# Reshaping a helical minibinder for a bacterial isomerase

The starting design was a 63-residue minibinder that laid two helices against a largely helical surface of 5-carboxymethyl-2-hydroxymuconate delta-isomerase from Pseudomonadota. All structures and binding effects described here came from computation, not measurement.

Target sequence: MPHFITECTDNIRQQAQLPALFAQVSLLLAGSGLFPLGGIRSRAHWIDTWQMADGRHEYAFVHMTLKIGHGRTPDQLQPVMNDLFALIKTHFAPLMAERYLALSLAVEELPEVLNFKQNNVHALFRKD

Starting binder: NYSDESKAAQIAMIFRMFAAFLRRYREKKKKAPSGEEDEELEAELPAMTAIFLQALEEVLKSQ

Predicted complex (target, then binder):
Amino acid sequence: MPHFITECTDNIRQQAQLPALFAQVSLLLAGSGLFPLGGIRSRAHWIDTWQMADGRHEYAFVHMTLKIGHGRTPDQLQPVMNDLFALIKTHFAPLMAERYLALSLAVEELPEVLNFKQNNVHALFRKD
Amino acid sequence: NYSDESKAAQIAMIFRMFAAFLRRYREKKKKAPSGEEDEELEAELPAMTAIFLQALEEVLKSQ
Repeated sequence: MPHFITECTDNIRQQAQLPALFAQVSLLLAGSGLFPLGGIRSRAHWIDTWQMADGRHEYAFVHMTLKIGHGRTPDQLQPVMNDLFALIKTHFAPLMAERYLALSLAVEELPEVLNFKQNNVHALFRKD
Repeated sequence: NYSDESKAAQIAMIFRMFAAFLRRYREKKKKAPSGEEDEELEAELPAMTAIFLQALEEVLKSQ
């Protein structure tokens, strides 16, 4: 079920290289053993209207949210989430060196109840 | 150039992530001698290899 959601100022559309980031996020999350590959979905929302700080420079930001299902312990999550943010920092390091850029990651746990799902992709990565 | 150094760092990270998966895969294989669990492990390796290759491809075609 993990949703990796990026909200990106569109002045970095070409430089953000999000397909490369998304493939690595899938590798990390599925490879951790905590998340089934068929549930991992990454996406970008490009922002064409924003204001940041004093508005006097070509500021950019990428705000990332990882929404996950319930039932994992902090001890299970913390190492993988640390690795996730390390991955994000490595991916954006060249851009961070060239321009004003803010990165943020929030991890949100979805509730156990009132959480409805149907996904036929899971069957591709399981044998019956 | 910065592109080469950045790609090398990303590639190294991709390899570390896949190596971590392979270590877990080997431990699971030792514990699953046969049956349904072994079949799930057989499916897991090709899927994760495909993601690993996709991650490398995306980094290499960046810029």

On the binder's first helix, Met13 rested on the target's Leu87 and Thr90, while Gln10 and Arg24 supplied hydrogen bonds. Binder Met17 joined Met48, Ile51 and Phe52 of the second helix around target Leu27. Each candidate was made by mutating the best design so far, the incumbent, and was compared with it.

## Candidate 1

The mutations were isoleucine in place of Met17, asparagine in place of Arg24, phenylalanine in place of Met48 and tyrosine in place of Gln63. Both methionines had touched target Leu27, and the arginine had hydrogen-bonded to the backbone of target Gly31.

Predicted affinity decreased sharply, and no reliable binding pose emerged. Branched and aromatic side chains may have fitted poorly where flexible methionines had been.

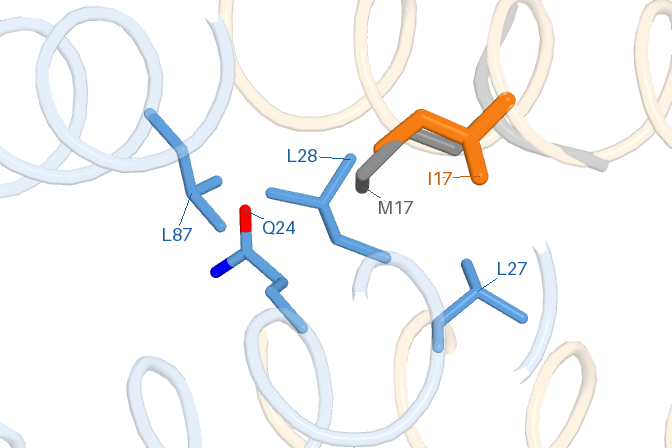
Isoleucine (orange) in place of binder Met17 (gray), with target Gln24, Leu27, Leu28 and Leu87 (blue). In every panel, a dashed line is a polar contact in that particular model; some don't hold up in repeat predictions, and the text doesn't count them.

## Candidate 2

This candidate had asparagine in place of Phe18, arginine in place of Gln54 and serine in place of Glu58. Phe18 had grazed target Leu27, Gln54 had met target Ala23, and Glu58 had covered target Pro19 and Ala20.

The calculation disfavored it. Asn18 and Arg54 kept those contacts, but Ser58 lost the proline, suggesting that serine was too short for this nonpolar patch.

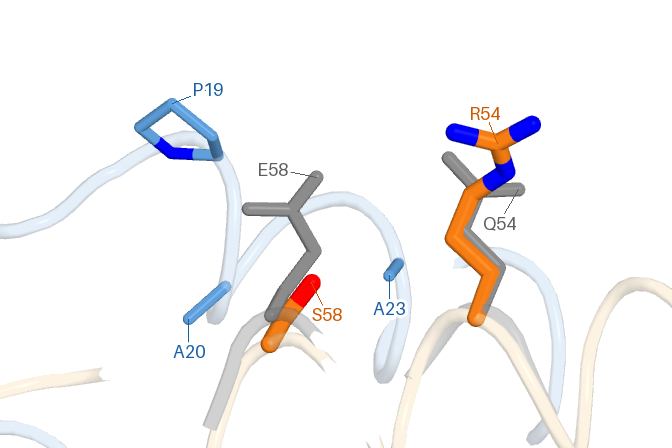
Serine and arginine in place of Glu58 and Gln54, with target Pro19, Ala20 and Ala23.

## Candidate 3

Glutamate went in place of Ala9, histidine in place of Phe18, asparagine in place of Ile51 and aspartate in place of Glu58. Ile51 had nestled against the target's Ser26, Leu27 and Leu37.

By the model, this candidate was far less likely to bind. It found no dependable pose, perhaps because polar asparagine suited the leucines poorly.

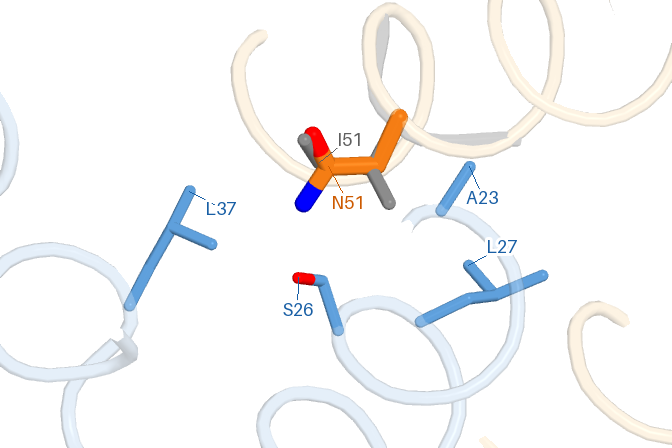
Asparagine in place of Ile51, with target Ala23, Ser26, Leu27 and Leu37.

## Candidate 4

Here serine stood in place of Met17, arginine in place of Ala43 and leucine in place of Glu58. On the target, the methionine had touched Gln24, Leu27 and Leu28, the alanine Phe125, and the glutamate Pro19 and Ala20.

Predicted affinity increased, and this became the incumbent. Ser17 retained only target Leu27, Arg43 brushed target residues 123 to 127, and Leu58 covered the same patch as glutamate. Leucine plausibly matched that nonpolar surface better, though no mutation was tested alone.

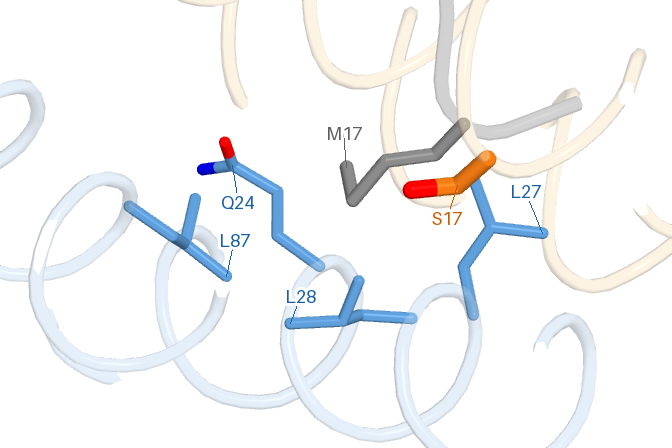
Serine in place of Met17, with target Gln24, Leu27, Leu28 and Leu87.

## Candidate 5

The binder received tyrosine in place of Ser17, threonine in place of Arg24 and serine in place of Met48. Ser17 had touched target Leu27, Met48 had touched target Ala30, and Arg24 had hydrogen-bonded to the target backbone from Ala30 to Ser32.

The set was predicted to be strongly deleterious. With no credible pose to inspect, crowding by tyrosine and lost reach at the other positions were only possible explanations.

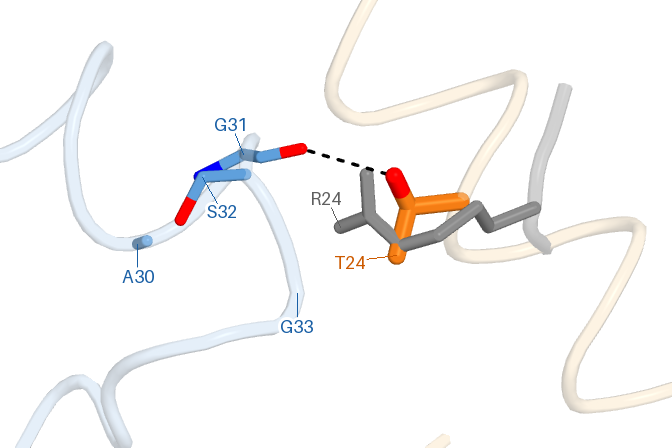
Threonine in place of Arg24, with target Ala30, Gly31, Ser32 and Gly33.

## Candidate 6

This candidate carried asparagine in place of Arg24, glutamine in place of Glu36, isoleucine in place of Phe52 and serine in place of Gln63. Glu36, in the binder's loop, had formed a salt bridge with target Lys127, and Phe52 had pressed on target Leu27.

It was expected to be a much weaker binder. Asn24 still bonded to the target backbone and Ile52 still reached the leucine, but the salt bridge vanished. Losing that charge pair or the aromatic bulk may have mattered.

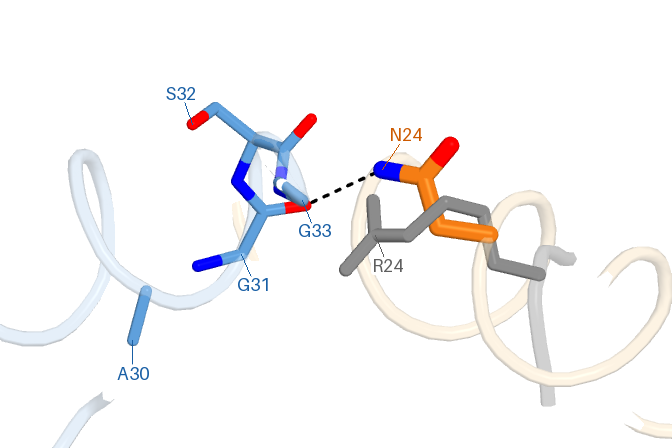
Asparagine in place of Arg24, with target Ala30 through Gly33.

## Candidate 7

Alanine was put in place of Tyr2, aspartate in place of Glu44 and glutamine in place of Ser62. Tyr2 had lain on target Ala93, Pro94 and Ala97, and Ser62 on target Gln17, while Glu44 had lacked a steady partner.

The combination was predicted to be neutral, so the incumbent stayed. Asp44 gained a salt bridge to target Arg126 and Gln62 a hydrogen bond to target His91, but losses elsewhere, including at target Lys127, may have offset them.

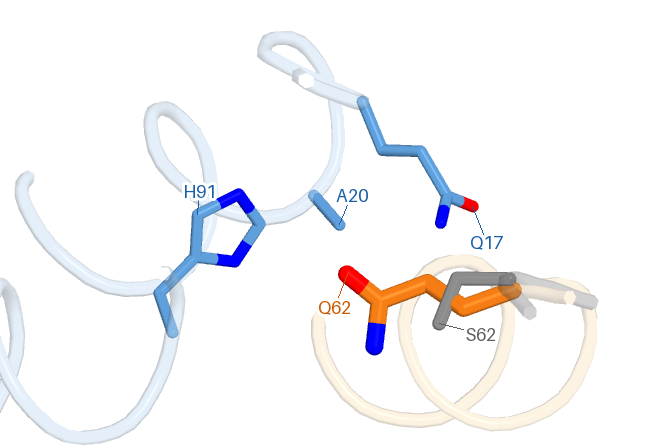
Glutamine in place of Ser62, with target Gln17, Ala20 and His91.

## Candidate 8

Alanine in place of Tyr2 returned, with lysine in place of Phe15 and threonine in place of Ala20. The tyrosine had covered the area around target Pro94, the phenylalanine had made no lasting target contact, and binder Ala20 had skimmed target Gly31.

The calculation favored this candidate, and all three mutations were carried forward. Ala2 and Thr20 touched the target only lightly, and Lys15 had no steady partner there, so the contacts did not explain the gain.

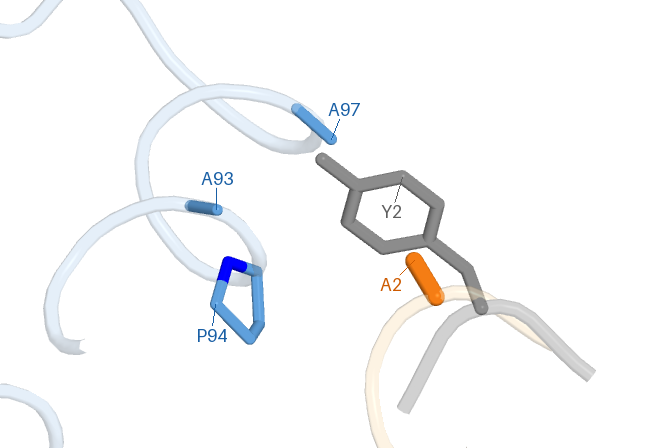
Alanine in place of Tyr2, with target Ala93, Pro94 and Ala97.

## Candidate 9

The mutations were lysine in place of Ser3, aspartate in place of Glu40, and alanine in place of both Thr20 and Arg43. Glu40 had engaged target Arg126 and Lys127, while Arg43 had leaned on target Phe125 and bonded to the backbone of target Ala123.

Predicted affinity decreased. Ala43 still touched the phenylalanine but could not supply the hydrogen bond, a plausible contributor to the decline.

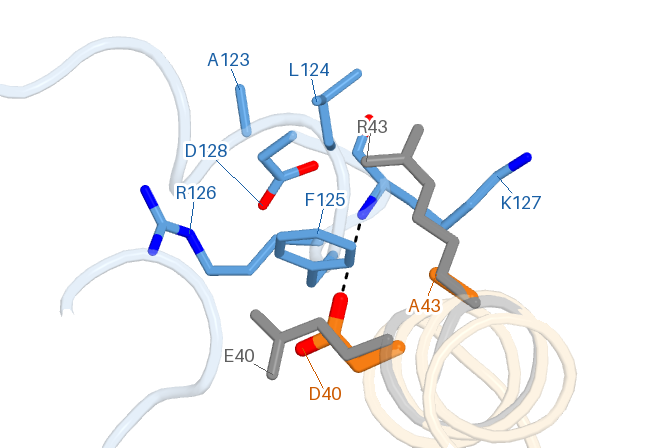
Alanine and aspartate in place of Arg43 and Glu40, with target Ala123 through Asp128.

## Candidate 10

The first helix took histidine in place of Gln10, tyrosine in place of Met13 and leucine in place of Phe21. On the target, the glutamine had bonded to His91, the methionine had covered Ala86, Leu87 and Thr90, and the phenylalanine had rested on Gly31.

This candidate was heavily disfavored by the calculation. His10 made hydrogen bonds to the target backbone, but Tyr13 missed target Leu87 and Leu21 scarcely reached the glycine. Tyrosine may have been too bulky for the methionine's site.

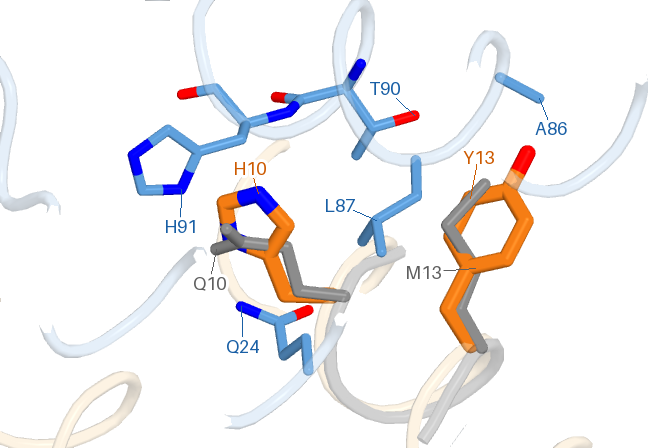
Tyrosine and histidine in place of Met13 and Gln10, with target Gln24, Ala86, Leu87, Thr90 and His91.

## Candidate 11

Lysine went in place of Arg16, and leucine in place of both Ile51 and Ser62. Arg16 had lacked a stable partner, Ile51 had touched target Ser26, Leu27 and Leu37, and Ser62 had bonded to target Gln17.

Expected to be a stronger binder, this candidate became the incumbent. Lys16 formed a salt bridge with target Asp83, Leu51 stayed on target Ser26 and Leu27, and Leu62 lay against target Gln17 and Ala20. The charge pair and added nonpolar contact may both have helped.

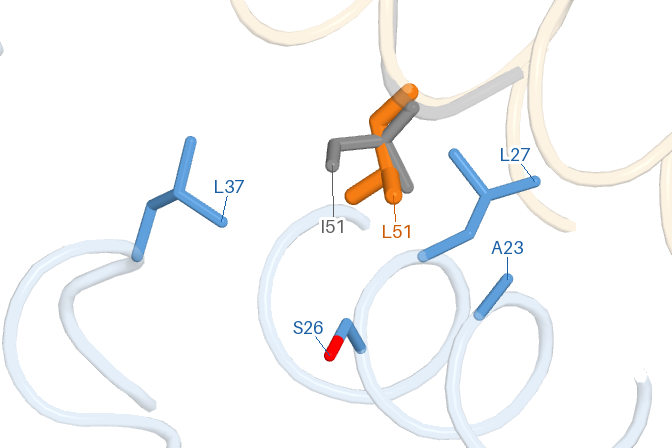
Leucine in place of Ile51, with target Ala23, Ser26, Leu27 and Leu37.

## Candidate 12

This candidate had aspartate in place of Phe18, glutamate in place of Arg43, glycine in place of Met48 and alanine in place of Lys61. Arg43 had engaged target Ala123 and Phe125, Met48 had met target Ala30, and the others had made only glancing contacts.

Binding became far less likely, by the model, and no convincing pose remained. An acid near target Leu27, the reversed charge and a helix-loosening glycine were all possible causes.

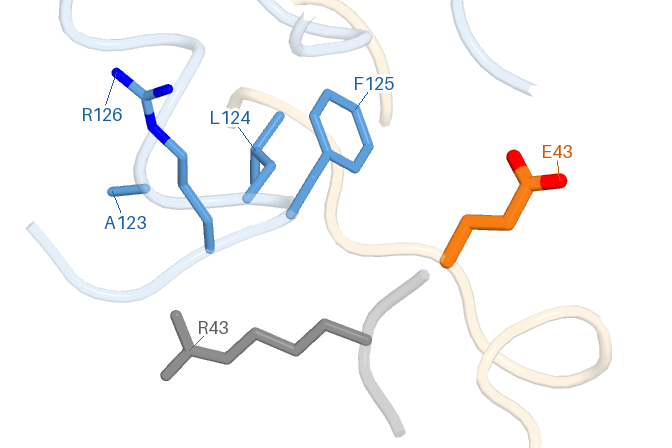
Glutamate in place of Arg43, overlaid on the earlier design's pose, with target Ala123 through Arg126.

## Candidate 13

Glutamine stood in place of Ala9, histidine in place of Met13 and aspartate in place of Glu40. Ala9 had grazed target Thr90, Met13 had covered target Ala86, Leu87 and Thr90, and Glu40 had met target Arg126 and Lys127.

Predicted affinity was essentially unchanged, and the incumbent remained. His13 kept the methionine's partners and hydrogen-bonded to the threonine, suggesting that a compact ring could fit here.

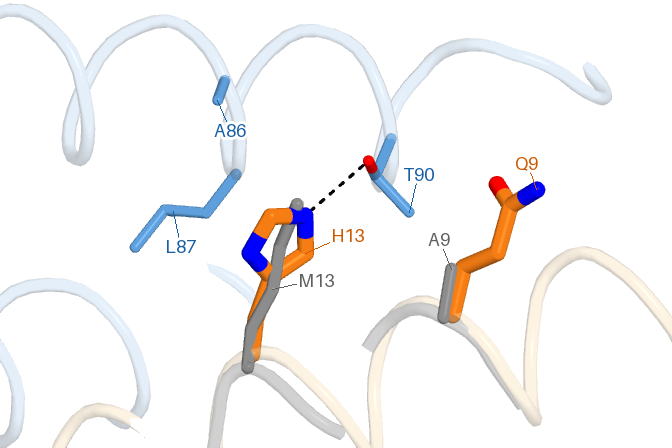
Histidine and glutamine in place of Met13 and Ala9, with target Ala86, Leu87 and Thr90.

## Candidate 14

The binder took glycine in place of Ser17, glutamine in place of Phe21 and serine in place of Met48. These had touched the target's Leu27, Gly31 (lightly) and Ala30, respectively.

The calculation strongly disfavored the result. Gln21 settled on target Gly31, but Gly17 lost steady contact and Ser48 only brushed target Leu27. The smaller residues probably left the central patch underpacked.

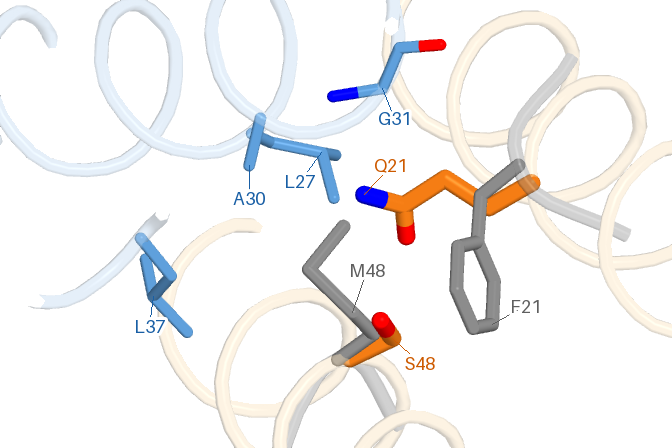
Serine and glutamine in place of Met48 and Phe21, with target Leu27, Ala30, Gly31 and Leu37.

## Candidate 15

Threonine came in place of Phe21, glutamine in place of Arg24 and tyrosine in place of Glu40. Phe21 had skimmed target Gly31, Arg24 had lain along target Ser32 and Gly33, and Glu40 had bonded to the backbone of target Lys127.

These mutations were predicted to be neutral together and were not kept. Gln24 of the binder bonded to the backbone of target Ser32, while Tyr40 traded the hydrogen bond for contact with target Phe125. Gains and losses apparently balanced.

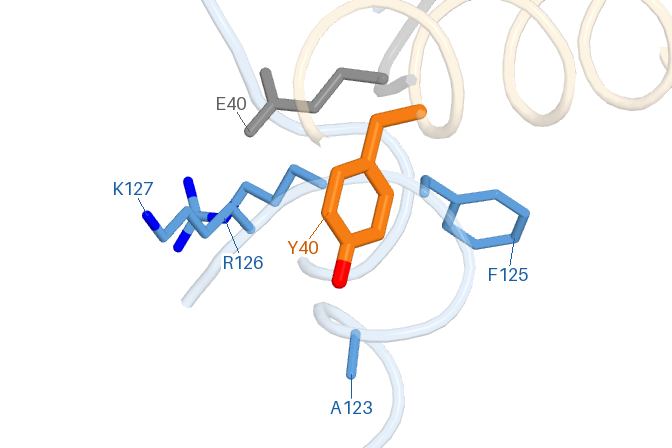
Tyrosine in place of Glu40, with target Ala123, Phe125, Arg126 and Lys127.

## Candidate 16

The mutations were leucine in place of Ser3, alanine in place of Ile14, aspartate in place of Glu40 and serine in place of Ala55. Ile14 had touched target Gln24 and Leu27, and Ala55 had sat on target Ala23.

The set was predicted to be beneficial and was carried forward. Ser55 hydrogen-bonded to that alanine's backbone, possibly outweighing the reduced packing of Ala14. Asp40 kept the bond to target Lys127, but had also appeared in disfavored and neutral candidates, so its role was uncertain.

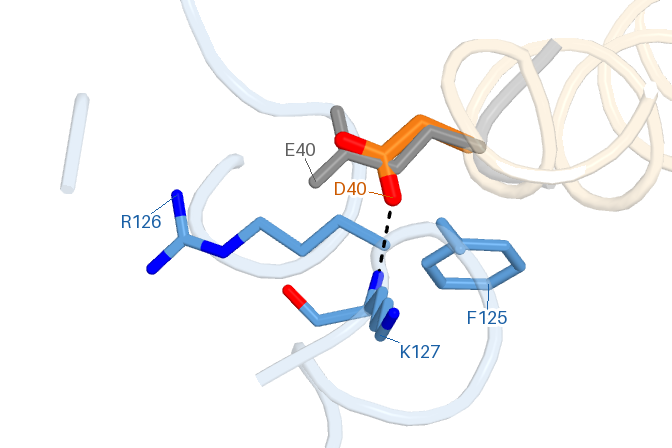
Aspartate in place of Glu40, with target Phe125, Arg126 and Lys127.

## Candidate 17

Arginine was put in place of Leu3, proline in place of Leu58 and serine in place of Val59. These had contacted the target's Pro94 (faintly), Ala20 and Gln24, respectively.

Predicted affinity decreased steeply. Although Arg3 formed a salt bridge with target Glu98, neither Pro58 nor Ser59 held a steady contact. Proline probably disturbed the end of the second helix.

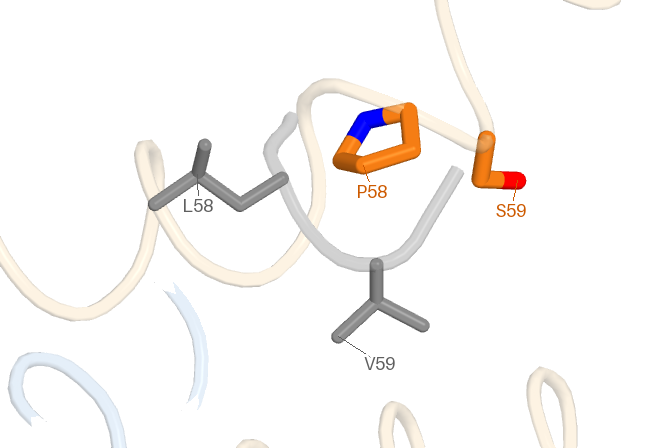
Proline and serine in place of Leu58 and Val59, with the old binder overlaid on the new pose.

## Candidate 18

This candidate carried methionine in place of Phe21, leucine in place of Asp40 and aspartate in place of Phe52. Phe21 had grazed target Gly31, Asp40 had engaged target Arg126 and Lys127, and Phe52 had pressed on target Leu27.

It was expected to be a far weaker binder and had no trustworthy pose. Burying a charge against the leucine was a likely problem.

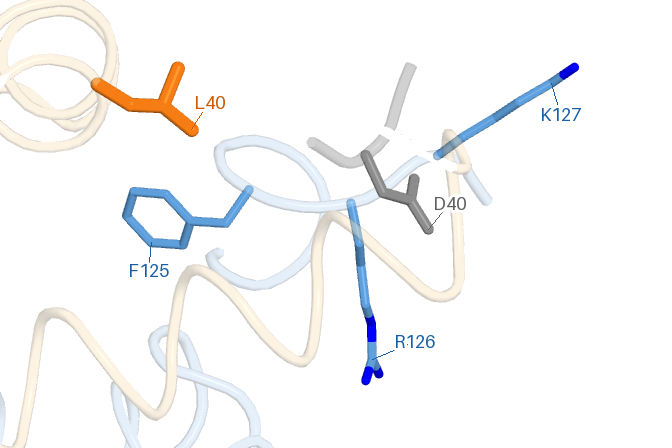
Leucine in place of Asp40, overlaid on the earlier design's pose, with target Phe125, Arg126 and Lys127.

## What the predictions favored

Candidate 16 was the best overall, with a predicted affinity far above that of the start. It combined the mutations of candidates 4, 8, 11 and 16.

Final binder: NALDESKAAQIAMAKKSFATFLRRYREKKKKAPSGEEDEDLERELPAMTALFLQSLELVLKLQ

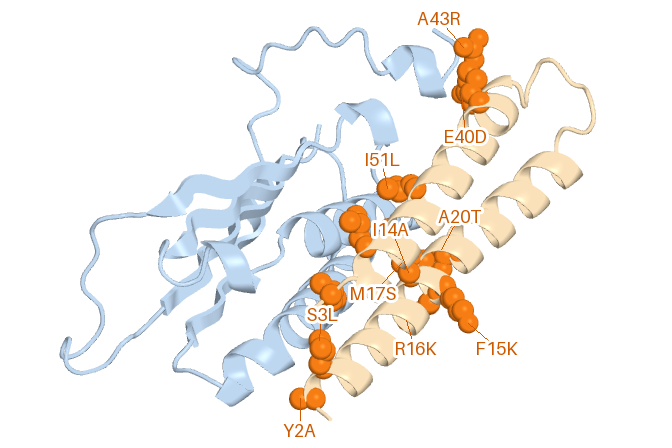
The final complex, with the target pale blue, the binder pale orange and side chains that differ from the start as orange spheres.

Because mutations came in groups, preferences at single positions remained inferences. At the center, the predictions favored hydrophobic binder residues around target Leu27 and Ala30: Phe18, Met48, Leu51 and Phe52, with a small serine accepted at 17. Leucines at binder positions 58 and 62 suited target Ala20, and methionine or histidine at 13 covered target Leu87.

Around that center, the favored design used polar side chains. Binder Gln10 bonded to target His91, Lys16 paired with target Asp83, and acids at 39 and 40 faced the target's basic tail. Binder Arg24, Arg43 and Ser55 bonded to the target backbone, with glutamine also tolerated at 24.

The calculation disfavored candidates that replaced Met48, put polar residues at binder positions 18, 51 or 52, removed Arg43, or placed a short polar residue or proline at 58. New hydrogen bonds or salt bridges did not by themselves ensure a predicted gain, so the pattern favored was an intact hydrophobic center with polar contacts added around it.